# Designing a minibinder against a cupin domain-containing protein from Brachybacterium sacelli

The target, which may be one domain of a longer protein: MRIFAVPTRQITVHASHGVVMDFLPRMARTDGIRVNIARIEAGGTIGEHRAPVRQIFAIVDGRGEVAAGGGSRRQIEAGQAAVWEPGEMHQSWATVDMLVAIVETQGEIELGEQFVEIHD

The starting design, a 66-residue minibinder: SPQYFDVENFSGTFAELQERLLELAKANGIDSDKKRRKFVKVVLQILVNVSPKFSERFGKKFDIRR

Co-folded model of the target and the binder:
Amino acid sequence: MRIFAVPTRQITVHASHGVVMDFLPRMARTDGIRVNIARIEAGGTIGEHRAPVRQIFAIVDGRGEVAAGGGSRRQIEAGQAAVWEPGEMHQSWATVDMLVAIVETQGEIELGEQFVEIHD
Amino acid sequence: SPQYFDVENFSGTFAELQERLLELAKANGIDSDKKRRKFVKVVLQILVNVSPKFSERFGKKFDIRR
């Protein structure tokens, strides 16, 4: 398990030309990047389980703790993300109400140098 | 949760992508406009770094300076 600071770059909207939208969920595709959202109430947990694919667990709001492989819990807060590798046992806990963006991929991830690793 | 979004099969514009991510957040019970927009910003920052398809289509949207 590695924890990163999520980049704070400005995002500017430009209209791109595109006519057709397809939001149908596709779980078994080779392009396999999914975006999910989790809400964890204060004192709540997502119970320990294996990551089926690589997971980026990015805290949008609130704070909590994360752990992997029976290791020590690490603090995590808004503006940070945990990354779990395929097959890694992991768990998360909310200290306050916590909003999480979850990005899952079957592919390799190379987080750019903008994602600064946070060491204990 | 039945509500998720497959980014790499998305064929719309960047503005439409932002709207769809806002809709995903709303469908998952996020009532605050501020929290929904914050969710979208975090997702887009991650996607530009982890998806070559996304970066090729929308990467220039993240490099604008004023």
């Amino acid at each position: 398990m590695r924890i990163f600071a999520v980049p704070t770059r400005q995002i500017t909207v430009h209209a791109s030309h595109g006519v057709v939208m397809d939001f149908l969920p596709r779980m078994a595709r080779t392009d396999g990047i999914r975006v999910n959202i989790a809400r964890i109430e204060a004192g709540g947990t997502i119970g320990e389980h294996r990551a089926p694919v690589r997971q980026i667990f990015a805290i949008v709001d609130g704070r909590g703790e994360v752990a992997a492989g029976g290791g020590s819990r690490r603090q995590i807060e808004a503006g940070q993300a945990a990354v779990w590798e395929p097959g890694e046992m992991h768990q998360s806990w909310a200290t306050v109400d916590m909003l999480v963006a979850i990005v899952e991929t079957q592919g390799e991830i190379e987080l750019g140098e903008q994602f600064v690793e946070i060491h204990d | 949760s039945p509500q998720y979004f497959d980014v790499e099969n998305f064929s719309g514009t960047f503005a439409e992508l932002q709207e769809r991510l806002l809709e995903l957040a709303k469908a998952n019970g996020i009532d605050s406009d501020k929290k929904r927009r914050k969710f979208v910003k975090v997702v887009l920052q991650i996607l530009v770094n982890v998806s070559p398809k996304f970066s090729e289509r929308f990467g220039k949207k993240f490099d604008i300076r004023r």

Nothing here is measured in a lab: the structures are modelled, and each effect is called from a structure prediction model's own score for the interface.

## The site

The binder sits on a largely nonpolar face of the target. Strand residues I33, V35, I37, I56, V60, L99, A101 and V103 form most of it, with I109 and F115 in loops at one end. Polar groups interrupt it, notably R34, R39 and D61.

In the starting design, helix 2 does most of the work. F39, V42, V43 and I46 cover the nonpolar strands, while K35 and K38 pair with the acidic D61. Helix 1 adds L24 and N28 near V35 and I37, and I30 follows in the loop between the helices. The N-terminal loop runs beside the target's I33 to V35 stretch, where V7 and F5 make backbone hydrogen bonds.

## Helix 2 and the C-terminal tail

The variant with F10N, I46M, F62W and D63S is built from the starting design, which is the first parent. Toward the target, it is predicted to be the weaker binder, so the parent stays. In the parent, I46 on helix 2 lies against I56, V103 and F115, and F62 in the tail touches I11. F10 and D63 have no steady target contact. The variant's modelled placement is too uncertain to read new contacts from. Methionine is more flexible than isoleucine, which may suit this nonpolar spot less well, but the four edits cannot be separated.

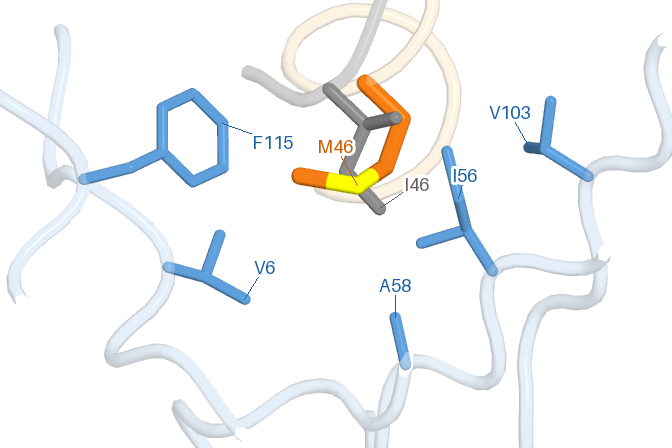
Close-up of I46M, with the old side chain gray, the new one orange and target residues including I56, V103 and F115 blue. The close-ups each come from a single predicted structure, whose polar contacts are dashed; the text counts only contacts that most of the models share.

R20D with Q45N probably makes no difference to binding, by the model's estimate, and the parent is kept. R20 on helix 1 has no steady target contact before or after. Q45 on helix 2 touches P7, R9 and I11; N45 instead meets M21 and D22 as the whole pose shifts. The V7 backbone hydrogen bonds with I33 disappear, as does I46's contact with F115. The contacts do not explain why such losses carry no predicted cost.

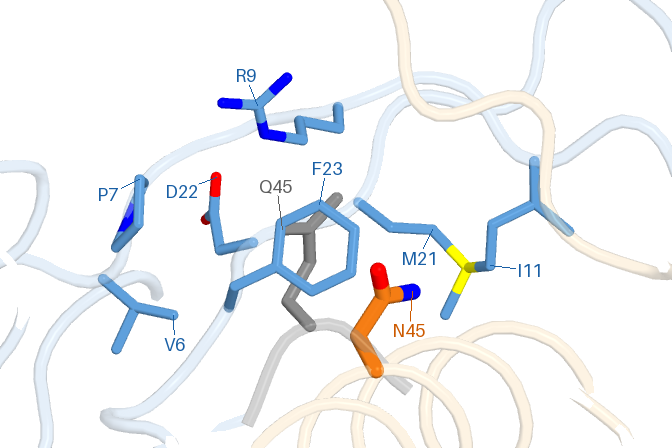
Close-up of Q45N, with target residues P7, R9, I11, M21 and D22.

As far as binding the target goes, V42E with Q45F is predicted to be detrimental, and the parent is unchanged. V42 sits on helix 2 against the target's V60, and Q45 lies near P7, R9 and I11. No dependable pose emerges for the variant. A charged glutamate is a poor match for a valine neighbor, which may contribute, but the design does not show how much of the loss belongs to Q45F.

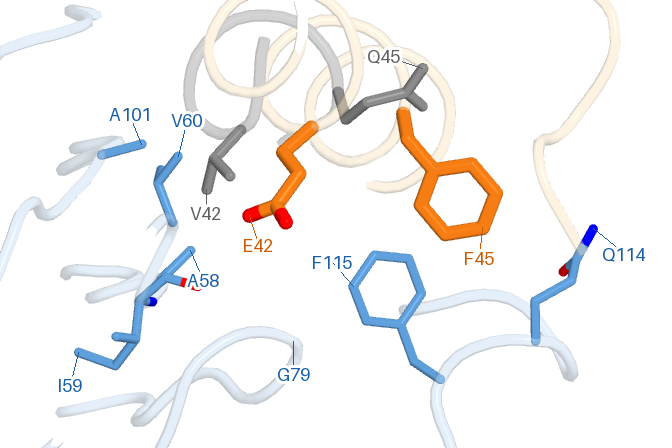
Close-up of V42E and Q45F, with target residues including V60, A101 and F115.

## Helix 3 and the middle of helix 2

N9K with K53R seems to leave predicted affinity intact, so the parent carries on. N9, in the N-terminal loop, has no steady target contact as asparagine or as lysine. At the start of helix 3, K53 also lacks one, whereas R53 forms a salt bridge with D31. The opposite charges match, yet the new pairing brings no predicted gain, perhaps because it lies at a polar edge.

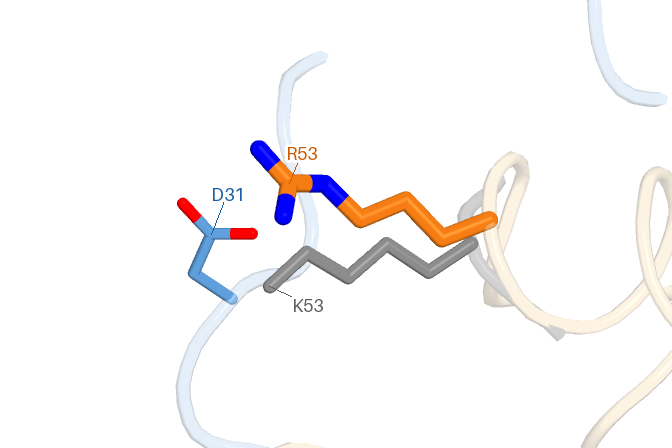
Close-up of K53R near target residue D31, with the old binder laid onto the new pose.

The affinity conferred by Q18I with L47F is predicted to trail that of the parent by a wide margin, and the parent stays. Q18 on helix 1 rests against V13. L47 on helix 2 makes only light contact with I33, V35 and V103. The variant's own contacts cannot be trusted. Phenylalanine is bulkier than leucine and may crowd this spot, though Q18I could also be responsible.

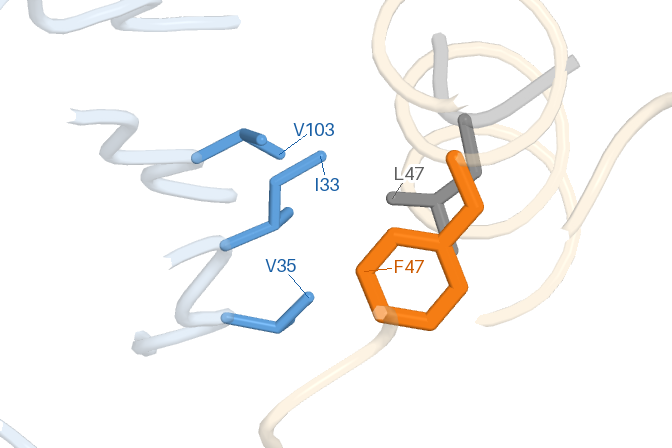
Close-up of L47F laid onto the earlier pose, with target residues I33, V35 and V103.

Under F14M, K35F, L47T and I64V, predicted affinity for the target goes down sharply, and the parent is retained. K35 on helix 2 has a salt bridge with D61, which phenylalanine cannot make. F14 on helix 1 lightly touches T12 and V13, L47 has its slight strand contacts, and I64 in the tail has no steady contact. With four edits and no reliable pose, the contacts do not single out a cause. L47 is altered here as in the previous design, but with other edits alongside both times.

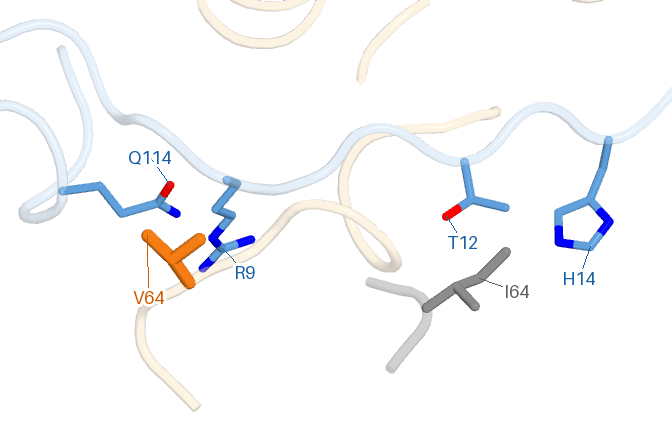
Close-up of I64V laid onto the earlier pose, with target residues R9, T12, H14 and Q114.

## The far end of helix 2

The variant with N49A and V50I is built from the same parent. Toward the target, it is predicted to be the stronger binder, and it becomes the new parent. N49 touches F115; A49 reaches both L111 and F115. V50 contacts I109 alone, while I50 contacts I33, I56 and I109 after a shift in pose. Both edits place nonpolar side chains against nonpolar neighbors, a likely reason for the gain, though their shares are unknown.

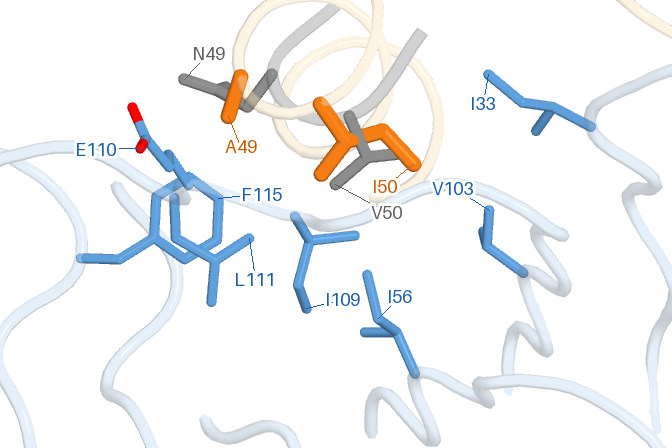
Close-up of N49A and V50I, with target residues including I33, I56, I109, L111 and F115.

A25Y with I50M probably impairs binding, and the predicted loss is large, so the parent holds. A25 on helix 1 only grazes I37, and I50 rests among I33, I56 and I109. The model gives no trustworthy pose for the pair. Tyrosine is far larger than alanine and may not fit beside I37, but the I50M edit is just as open to blame.

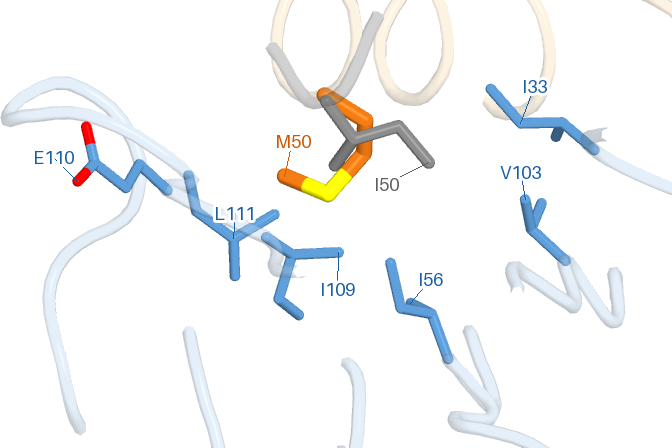
Close-up of I50M laid onto the earlier pose, with target residues including I33, I56 and I109.

As far as binding the target goes, I30M with A49F is predicted to be strongly detrimental, and the parent remains. I30, in the loop between helices 1 and 2, contacts I37, R39 and L99. A49 contacts L111 and F115. Neither replacement has a pose worth interpreting. Phenylalanine is much bulkier than alanine, so crowding at position 49 is plausible, but I30M is not ruled out.

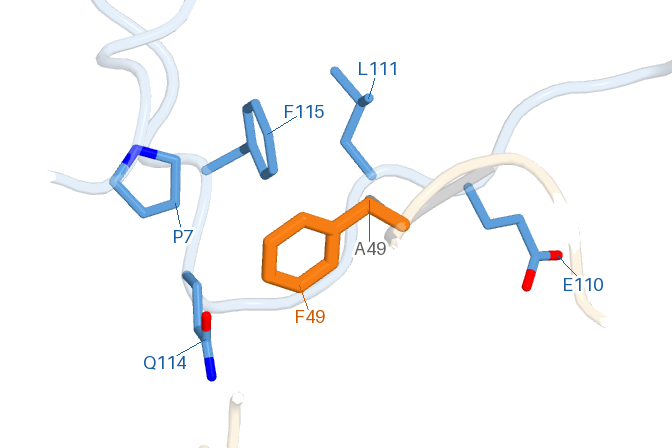
Close-up of A49F laid onto the earlier pose, with target residues including L111, Q114 and F115.

## Helix 1, the linking loop and the polar patch

E19M with N28Y seems to diminish predicted affinity, and the parent is kept. E19 on helix 1 has no steady target contact, and neither does M19. N28, at the end of that helix, touches I37 and has a backbone hydrogen bond to R39. Y28 keeps both and adds a hydrogen bond to N36, while the pose shifts. By contacts alone this looks like a gain, so they do not explain the result.

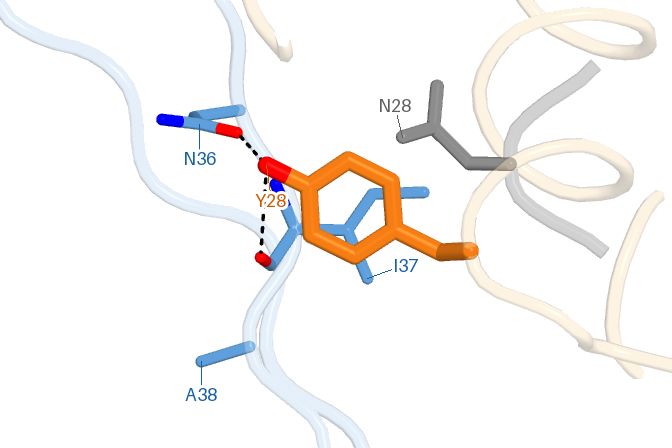
Close-up of N28Y, with target residues N36, I37 and A38.

The affinity conferred by K35L with Q45R is predicted to exceed that of the parent, and this design becomes the new parent. K35 has its salt bridge with D61; L35 gives that up and lies against D61 and L99. Q45 touches I11, whereas R45 moves to P7 and T8. Leucine's nonpolar match with L99 may outweigh the lost charge pairing, though Q45R could account for some or all of the gain.

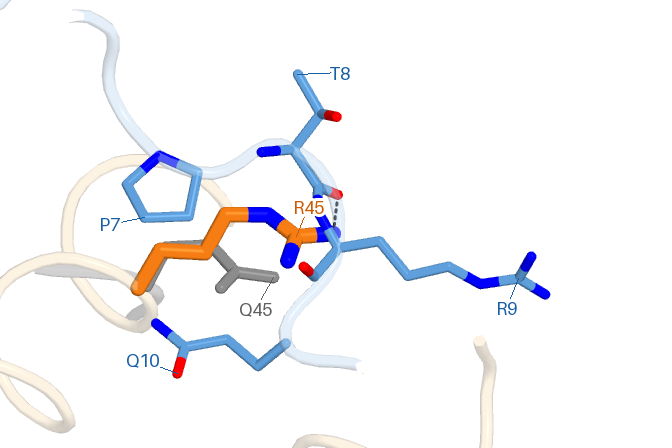
Close-up of Q45R, with the old binder laid onto the new pose and target residues P7, T8, R9 and Q10.

Under I30V, predicted affinity for the target goes up, and the edit is carried forward. It is made alone, so the effect belongs to it. I30 contacts I37, R39 and L99; V30 keeps R39 and L99 but loses I37 as the pose shifts. Valine is smaller and still nonpolar, but a lost contact does not account for a gain, so the cause stays open.

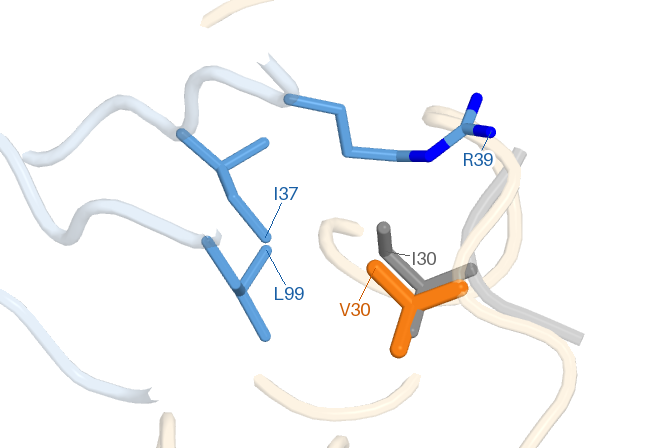
Close-up of I30V, with target residues I37, R39 and L99.

## The N-terminal loop

The variant with V7A, E8D, K26R and K60D is built from the current parent. Toward the target, it is predicted to be the stronger binder, and it becomes the new parent. A7 keeps V7's backbone hydrogen bonds and side-by-side contact with I33. E8 only grazes T30, G32 and I33, while D8 contacts D31 and G32 and hydrogen-bonds to the backbone of G32 and I33. K26 on helix 1 has no steady contact before or after, and K60 on helix 3 loses slight touches on H14 and A15. The new hydrogen bonds may outweigh the like charge of D8 and D31, but the four edits are not separated.

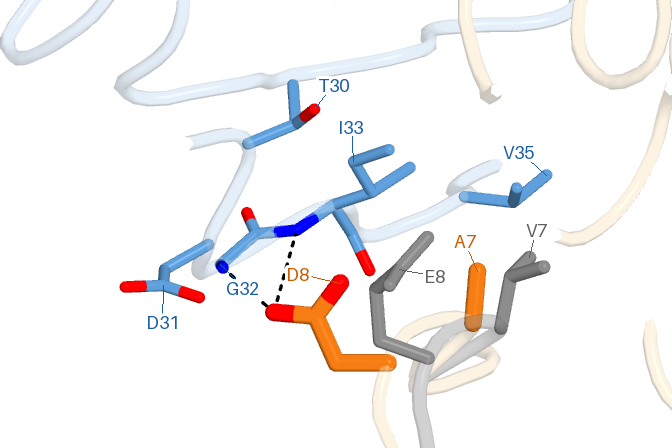
Close-up of V7A and E8D, with target residues T30, D31, G32, I33 and V35.

D8Q with I64T probably makes no difference to predicted binding, so the parent stays. Q8 is neutral, which removes the clash of like charges with D31, and it still hydrogen-bonds to the backbone of G32. The bond to the backbone of I33 is lost. These changes may roughly cancel. In the tail, I64 brushes Q10, and T64 does little more, brushing R9 and Q10.

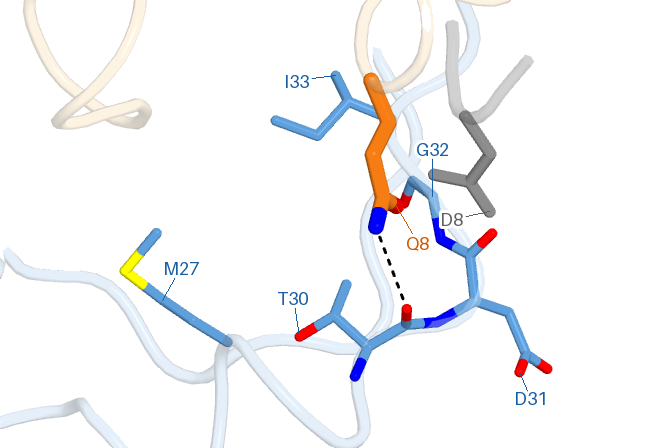
Close-up of D8Q, with target residues including T30, D31, G32 and I33.

## The two chain ends

As far as binding the target goes, F62V with I64Y is predicted to be beneficial, and the design becomes the new parent. Neither new tail residue has a steady target contact. F62 has none in this parent either, and I64 only brushes Q10. Elsewhere, I50 gains contact with F115, while R45 lets go of P7 and T8. These contacts give no clear reason for the gain; an effect on the binder's own fold is possible but not shown.

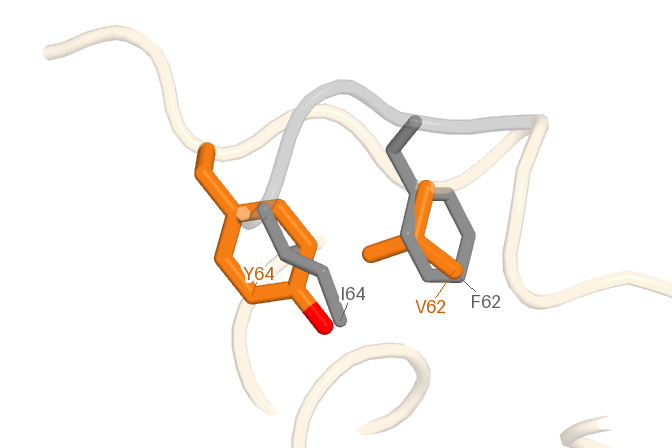
Close-up of F62V and I64Y, with the old binder laid onto the new pose and no target residue close enough to be drawn.

Q3K seems to leave predicted affinity intact, and the parent is unchanged. Position 3, near the start of the chain, only grazes N36 with either side chain. The added positive charge finds no partner there, which fits the flat result.

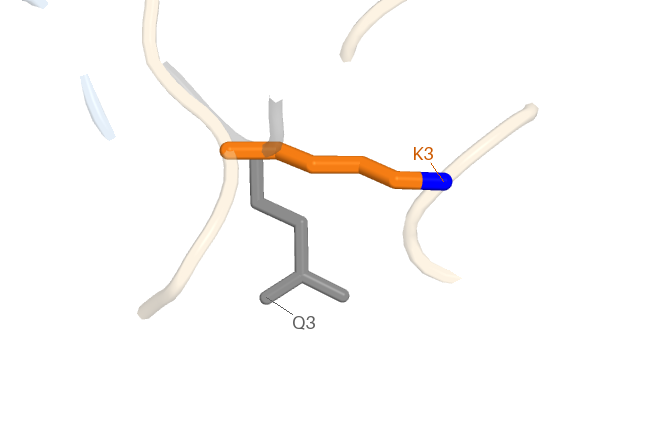
Close-up of Q3K, with the old binder laid onto the new pose and no target residue close enough to be drawn.

The affinity conferred by Q3T with V30I is predicted to equal that of the parent, which stays. T3 grazes N36 just as Q3 does. I30 recovers the I37 contact and keeps R39 and L99, yet nothing is gained. Isoleucine and valine therefore look close to interchangeable in this parent, although I30V is favored in an earlier one.

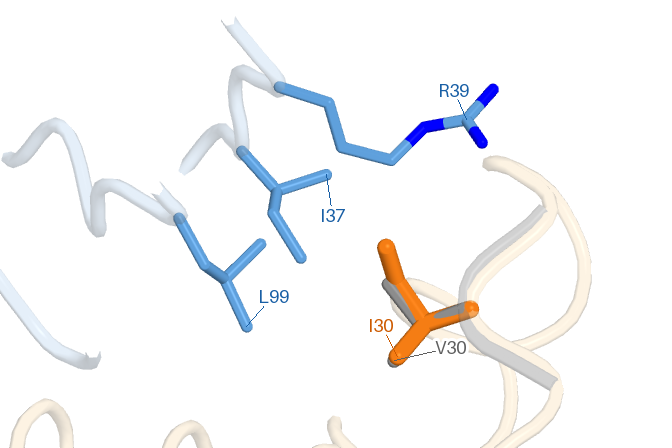
Close-up of V30I, with the old binder laid onto the new pose and target residues I37, R39 and L99.

## The lysine on helix 2

Under K38P with L47R, predicted affinity for the target goes down steeply, and the parent is kept. K38 hydrogen-bonds to the backbone of V60, lies against that residue and forms a salt bridge with D61. Proline has no charge to offer D61 and tends to disrupt helices, so it is a likely contributor. L47R also puts a charge near I33 and V35, and the model offers no firm pose to divide the blame.

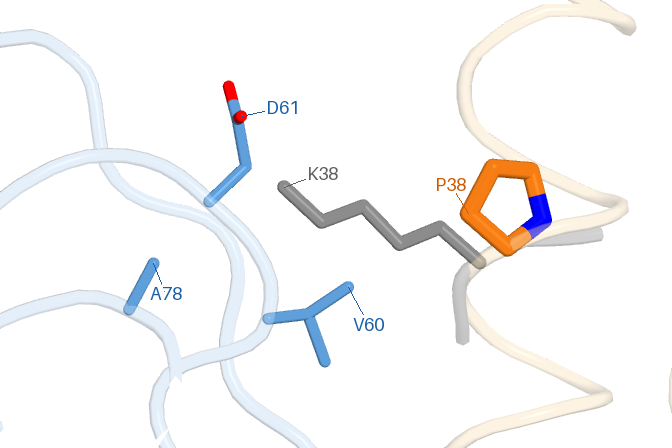
Close-up of K38P laid onto the earlier pose, with target residues V60, D61 and A78.

## The final design

The best design overall is the one that gains F62V and I64Y, on top of the edits carried forward before it. It is predicted to bind far better than the starting design: SPQYFDADNFSGTFAELQERLLELARANGVDSDKLRRKFVKVVLRILVAISPKFSERFGDKVDYRR

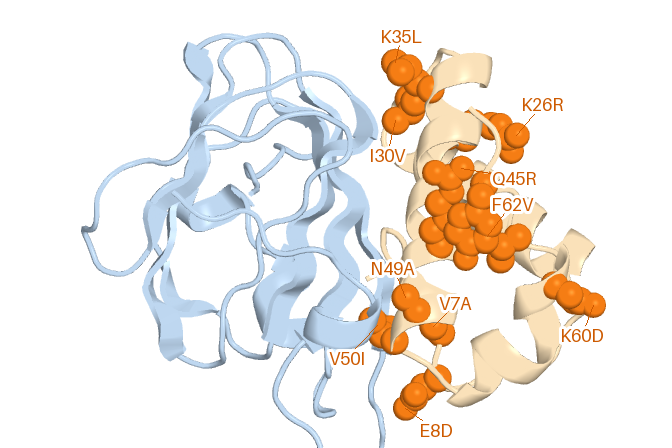
The whole final complex, with the target pale blue, the binder pale orange and the side chains that differ from the start shown as orange spheres.

## What this target wants from a binder

The predictions favor a nonpolar helix 2 laid across the target's strands. F39, V42, V43 and I46 carry its center against V35, I37, I56, V60, A101, V103 and F115, and they are best left nonpolar. At the far end, a small alanine at 49 and an isoleucine at 50 suit F115, I56 and I109. Phenylalanine at 49 and methionine at 50 each appear in a strongly disfavored pair, so caution is sensible, not certainty.

K38 deserves protection, since it serves both V60 and D61. Position 35 can give up its lysine for leucine, at least alongside Q45R. L47 is best left alone: phenylalanine, threonine and arginine there all coincide with large predicted losses, though always with other edits.

In the N-terminal loop, the backbone pairing of positions 5 and 7 with V35 and I33 matters more visibly than side-chain size at 7, where alanine serves. Position 8 wants a polar side chain that can reach the backbone of G32; aspartate and glutamine look equivalent. Position 30 accepts valine or isoleucine.

Extra contacts are not a reliable guide. N28Y and K53R both add a polar interaction without any predicted benefit, and position 3 hardly matters. The predictions favor keeping the nonpolar core and the K38 anchor intact, and testing bulky replacements one at a time.